Scientist: How does a binder grip a surface where acidic loops run alongside oily side chains, when water competes for every charge? The target is a DUF2750 domain-containing protein from Flavobacteriales, and the binder is a nanobody, numbered sequentially rather than by an antibody scheme.

Target: MKVVNRGYIYVEPKQAFCDWAKQHDPEFDFDESDDLEGNLYLIEEDFFEYEPLIESHFKKIMKNECLAVVDSDDDYPKPTLELFLEWFTVRIGSSVFDTQKTDLESDKL

Starting binder: DVQLQASGGGSVQAGGSLRLSCVASQNIYKFEQMGWYRQVPGSQRERVALIIRNVQFLAGSVEGRFTISRDNAKNSIYLQMNNLKPEDSAVYYCRAKRFSLYWGQGTQVTVSS

Predicted starting complex, target first:
């Protein structure tokens, strides 16, 4: 078992995000009640309080989530923390464990 | 909901090639992930190849022999399998993530000595 020197923010769509997405992507037909899979974002491992950490990252996260639905930064609302928490269930943790023997692989998008 | 249809399996001699196709029921350009898994009887499904956004990952056991590709115009991904070995014999499944996980039906690949 390995420990990874990262924390995480898990983000899963709520109904408000789904309602917005249906208005902007004709192929989007999901609701919160569908078995939706959230995304896990690795963040810095060393933090004392969750709110400043969410404030540091929520704009980048909201951008990534909204660009799965629309094509341009102009097509989704400007991120605010209030809107972010209305649109997503957010869970934060400071421990990441890796069960695999091989090292993580990563590439730039 | 997303439907996936895998095809292109068959029987081939060791050293041969096959090309698997997976067609989605909608445009795939926004899909978070697509890829191929395989399973032999009595084992868990194992990952063979993934496309995450524009990044491709191959399992070590197939690197250099298999290639994954995407054709957005045809809503399809492909697995080109070269230099096939008997240990590549399995049922191959395509998988996609579009907010949820979707699996295609399997296609059998059989590689004989």
């Amino acid at each position: 078992m390995k420990v990874v020197n990262r924390g995480y923010i898990y983000v899963e769509p709520k109904q408000a995000f789904c309602d917005w997405a249906k208005q902007h992507d004709p192929e989007f037909d999901f609701d919160e009640s569908d078995d939706l899979e959230g995304n896990l974002y690795l963040i810095e491992e060393d933090f004392f309080e969750y709110e400043p950490l969410i404030e540091s990252h929520f704009k980048k996260i909201m951008k990534n989530e909204c660009l799965a639905v629309v094509d341009s930064d102009d097509d989704y609302p400007k991120p605010t923390l209030e809107l972010f928490l209305e649109w997503f269930t957010v869970r934060i943790g400071s421990s990441v464990f890796d069960t695999q023997k091989t090292d993580l692989e990563s590439d730039k998008l | 909901d997303v439907q996936l249809q895998a095809s292109g399996g068959g029987s081939v001699q060791a050293g041969g090639s096959l090309r698997l196709s997976c067609v989605a029921s909608q445009n795939i350009y926004k899909f978070e992930q697509m890829g191929w898994y395989r399973q032999v009887p009595g084992s868990q499904r194992e990952r063979v190849a993934l496309i995450i956004r524009n990044v491709q990952f191959l399992a070590g056991s197939v690197e250099g022999r298999f290639t994954i590709s995407r054709d957005n115009a045809k809503n399809s991904i492909y697995l080109q399998m070269n230099n096939l070995k008997p240990e590549d014999s399995a049922v191959y499944y395509c998988r996609a993530k579009r907010f949820s996980l979707y699996w295609g039906q399997g296609t059998q690949v059989t590689v004989s000595s």

Colleague: Every structure and binding outcome here is computed, not measured.

Scientist: Take the binder's F99 in CDR3. It nestles among target F17, F28 and F30, and its backbone hydrogen-bonds to that of target E37. Tell me plainly whether F99V helps or harms binding.

Colleague: It harms predicted binding, and no reliable pose emerges. Valine is probably too short to fill that aromatic pocket.

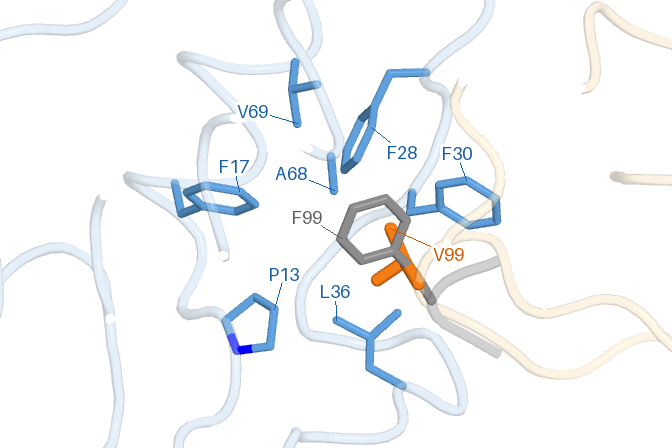
F99V beside target F17, F28 and F30, with the old side chain gray, the new orange and target residues blue. Each close-up shows one of several predicted models, with close polar atoms joined by dashes; the discussion ignores those that don't recur across predictions.

Scientist: In CDR1, K30 pairs with target D71, touches V69 and hydrogen-bonds to the L67 and V70 backbone. Does K30I+F99L, changing the pocket residue too, leave binding intact?

Colleague: No, predicted binding suffers, with no dependable placement. A charge and a ring disappear together, so I can't apportion blame.

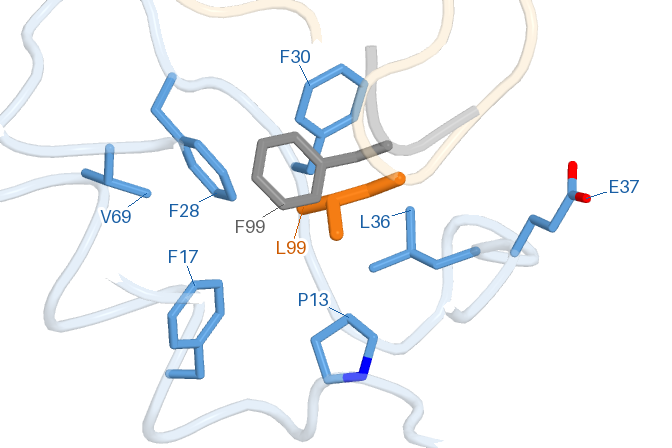
F99L with target F17, F28 and F30.

Scientist: R98 in CDR3 forms a salt bridge with target D25, touches F30 and hydrogen-bonds to the A68 backbone. How would binding shift with R98V+F99Y?

Colleague: It is predicted to weaken, and the pose is uncertain. Valine cannot keep the bridge, and tyrosine may push a hydroxyl into oily surroundings. Either could matter.

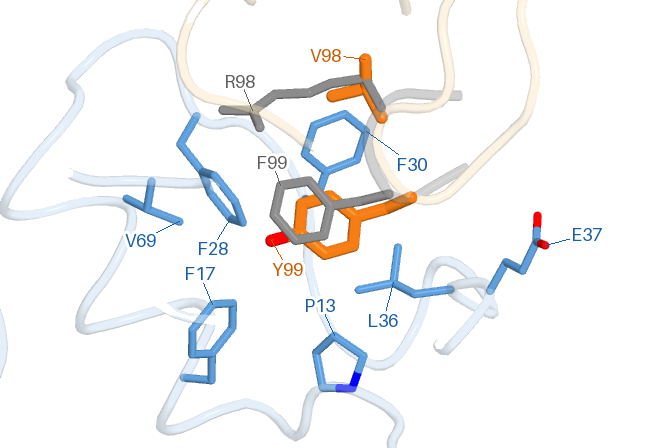
R98V+F99Y with target F17, F28 and F30.

Scientist: At those same positions, does R98H+F99W help or harm?

Colleague: It harms, by prediction, again without a trustworthy pose. Histidine is shorter than arginine and mostly neutral, while tryptophan may crowd the pocket.

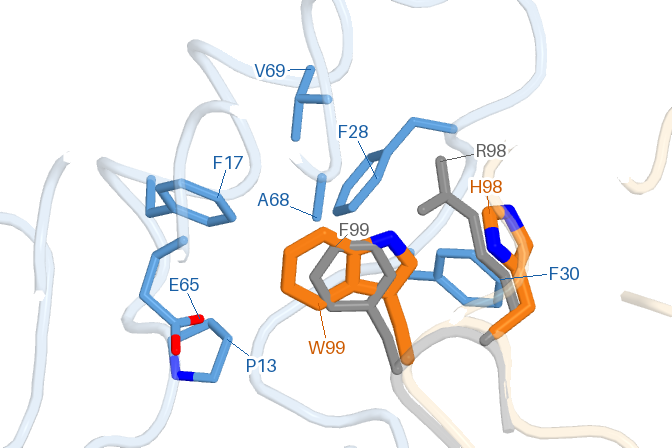
R98H+F99W with target F17, F28, F30 and A68.

Scientist: V55 in CDR2 rests against target D107. Does binding survive V55W?

Colleague: It is expected to be impaired, and the binder finds no convincing position. The large ring may not fit beside the target's tail.

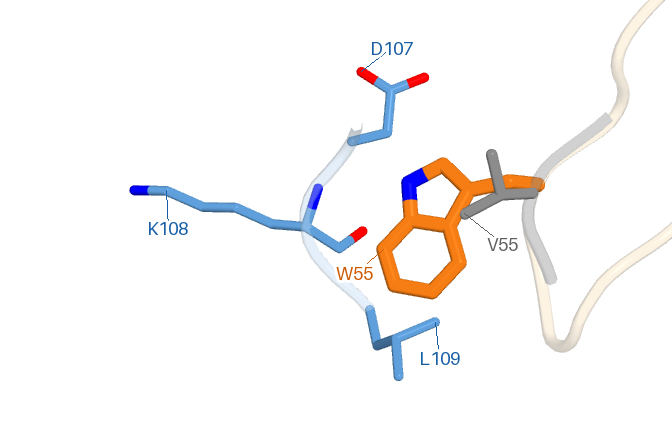
V55W laid onto the earlier design's pose, with target D107, K108 and L109.

Scientist: K97 in CDR3 lies along target E37, pairs with its charge and hydrogen-bonds to N39. What would K97R do?

Colleague: It is predicted to strengthen binding, making this variant the best design so far. Arginine keeps those contacts and adds hydrogen bonds to the target's E37 and G38 backbone. Its broad guanidinium group likely reaches more partners than lysine's amine.

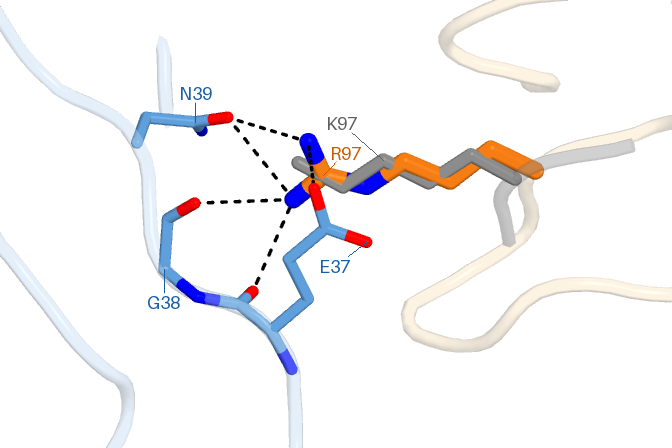
K97R with target E37, G38 and N39.

Scientist: Building on that, does I52F+R98F help or harm? I52 in CDR2 only grazes target L109, while R98 holds D25 and A68.

Colleague: Neither, really, in the prediction, so the pair isn't kept. F52 settles against target L109, and F98 trades polar bonds for contact with target F28 and F30. Gains may offset losses, but neither replacement is isolated.

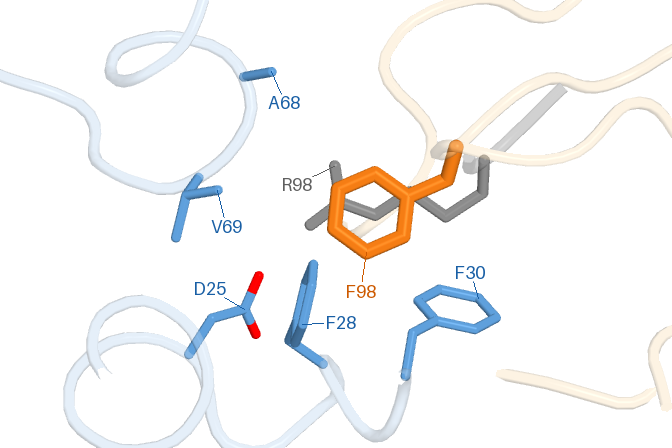
R98F with target D25, F28, F30 and A68.

Scientist: S100 in CDR3 just brushes target L36. Does S100K leave binding intact?

Colleague: Yes, and predicted binding improves, so it joins R97 in the best design so far. Lysine stretches across target F30 and L36 and hydrogen-bonds to the D34 backbone. A long, positive side chain plausibly suits this acidic loop.

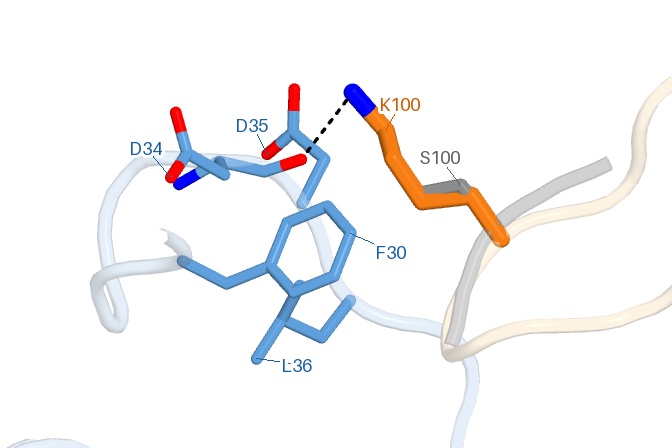
S100K with target F30, D34, D35 and L36.

Scientist: How would binding shift with R97L, given arginine's bonds to target E37, G38 and N39?

Colleague: It would likely weaken, the prediction says. Leucine still leans on E37 but makes no salt bridge or hydrogen bonds, suggesting that nonpolar contact is not enough here.

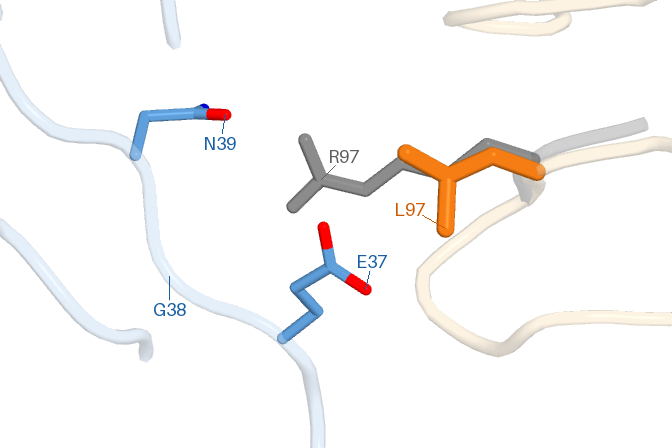
R97L with target E37, G38 and N39.

Scientist: K100 reaches target F30, L36 and D34. Does K100E help or harm?

Colleague: It harms predicted binding badly. Glutamate still touches target F30 but loses the backbone bond and puts negative charge near D34, which probably repels it.

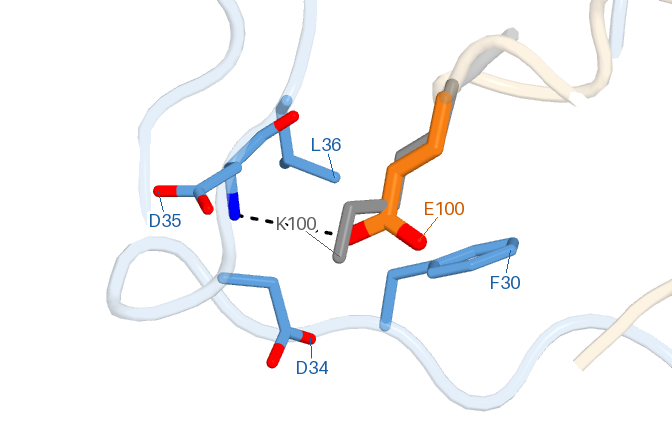
K100E with target F30, D34, D35 and L36.

Scientist: In the best design so far, F99 touches target P13, A68 and V69 as well as the pocket's phenylalanines. Is binding preserved with F99H?

Colleague: No, it is predicted to fall sharply. Histidine keeps the backbone bond to target E37 and contact with F28 and F30, but loses P13, F17, A68 and V69. A smaller, polar ring seems a poor filling for this pocket.

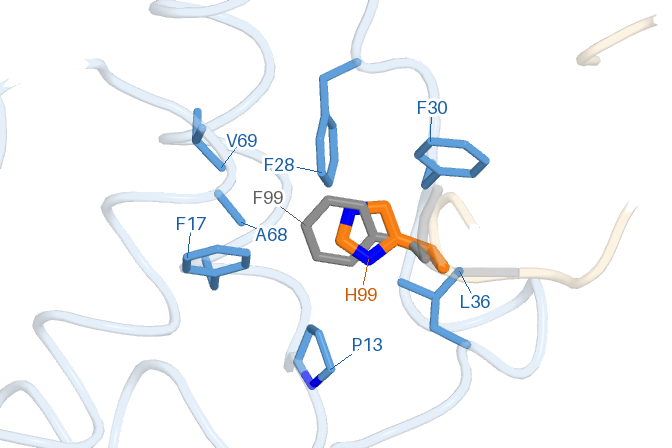
F99H with target P13, F17, F28, F30, A68 and V69.

Scientist: What would R97Y do, in place of the arginine bonded to target E37, G38 and N39?

Colleague: Modelled binding becomes much weaker. Tyrosine lies against E37, but its hydroxyl recovers none of those bonds. Bulk apparently cannot substitute for charge.

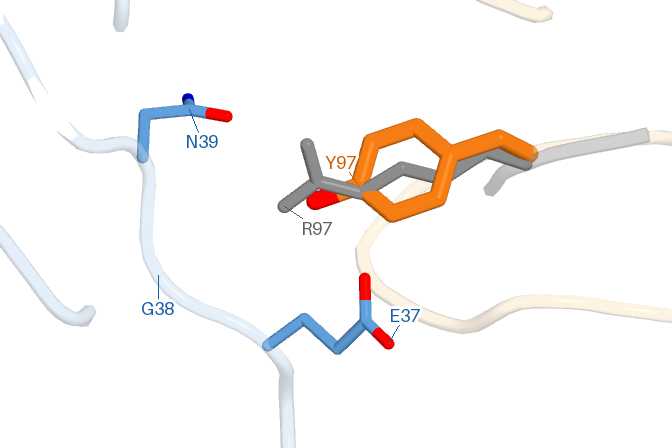
R97Y with target E37, G38 and N39.

Scientist: And does R97G, removing that side chain altogether, help or harm?

Colleague: It does great harm to predicted binding, leaving no credible pose. Glycine offers no charge to target E37 and may also loosen the binder's loop.

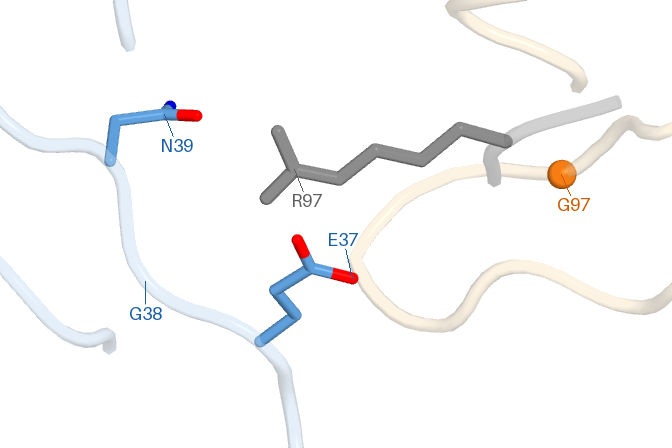
R97G with target E37, G38 and N39.

Scientist: R98 still holds target D25 and the A68 backbone. Does R98S leave binding intact?

Colleague: No, a large loss is predicted. Serine makes no lasting target contact, and some CDR1 contacts fade too. Since phenylalanine was tolerated alongside I52F, reach may matter here as well as charge.

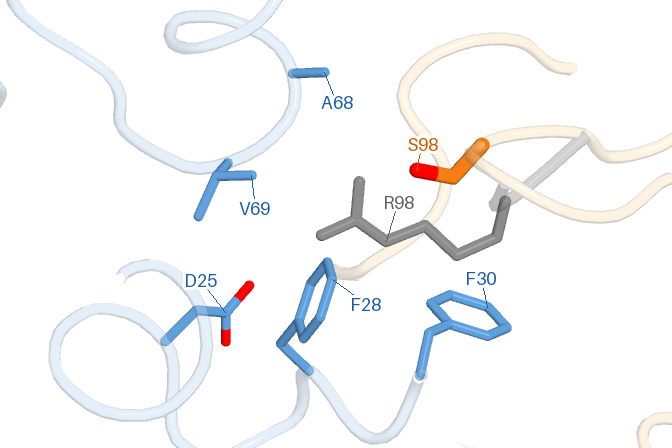
R98S with target D25, F28, F30 and A68.

Scientist: F57 in CDR2 now sits against target D107, and R97 retains its bonds around E37. How would binding respond to F57V+R97K?

Colleague: It is expected to weaken. Valine still touches D107. Lysine keeps target E37 and N39 but loses the backbone bonds. That agrees with the earlier preference for arginine, though F57V may contribute.

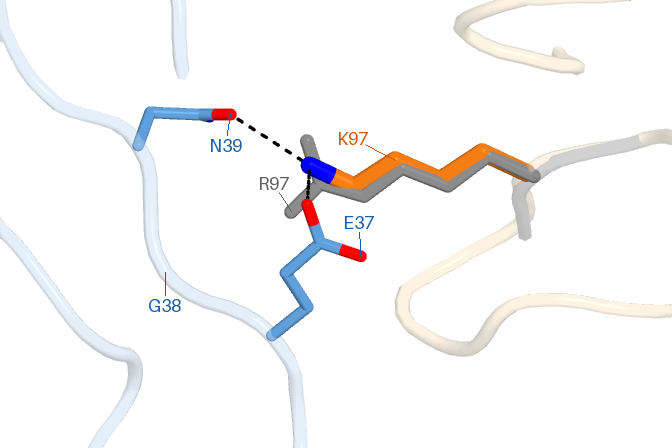
R97K with target E37, G38 and N39.

Scientist: In CDR1, Q26 hardly meets target E27, while K30 contacts target A68, V69 and V70 and pairs with D71. Does Q26K+K30R help or harm?

Colleague: It helps predicted binding, and both are kept. K26 forms a salt bridge with target D29. R30 keeps the D71 bridge and hydrogen-bonds to the target's V69 backbone. Both look useful, but neither can be credited alone.

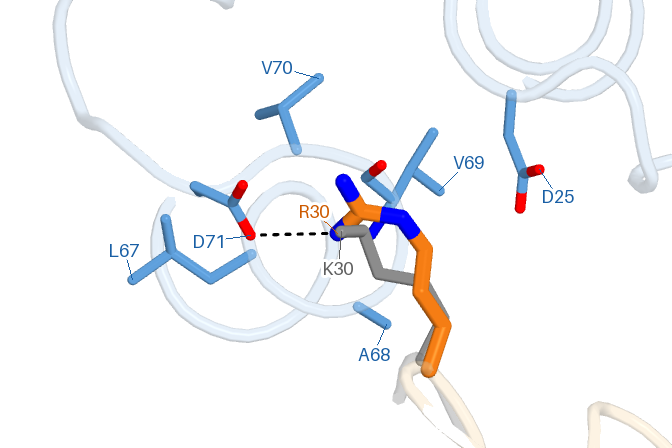
K30R with target A68, V69, V70 and D71.

Scientist: Which design is best overall?

Colleague: The one carrying Q26K+K30R+K97R+S100K. Its predicted binding is far better than the starting design's, though confidence in the interface is only moderate.

Final binder: DVQLQASGGGSVQAGGSLRLSCVASKNIYRFEQMGWYRQVPGSQRERVALIIRNVQFLAGSVEGRFTISRDNAKNSIYLQMNNLKPEDSAVYYCRARRFKLYWGQGTQVTVSS

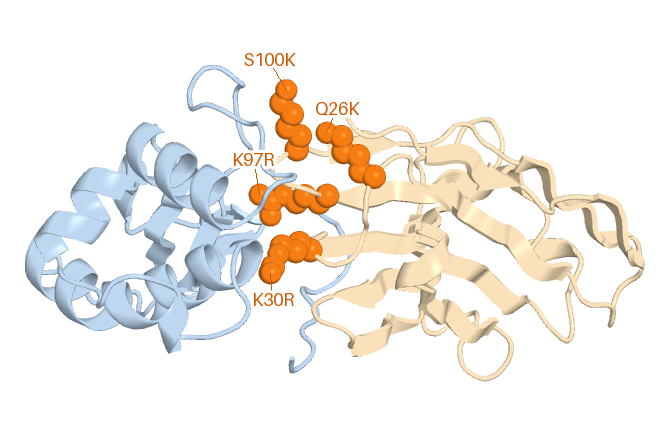
The final complex, with the target pale blue, the binder pale orange and side chains that differ from the start as orange spheres.

Scientist: So what does this target want from a binder?

Colleague: The predictions favor an aromatic anchor surrounded by long, positive side chains, mostly in CDR3. Keep phenylalanine at binder position 99 for the pocket of target P13, F17, F28 and F30. Use arginine at 97 for target E37, G38 and N39, and lysine at 100 for the D34 loop. Position 98 appears to need a large side chain, with arginine reaching target D25 and A68. In CDR1, K26 and R30 are favored as a pair, facing target D29 and D71, while CDR2 supplies nonpolar contact with target D107 and L109.

The predictions argue against smaller or more polar residues at binder position 99, uncharged ones at 97, serine at 98, glutamate at 100 and tryptophan at 55.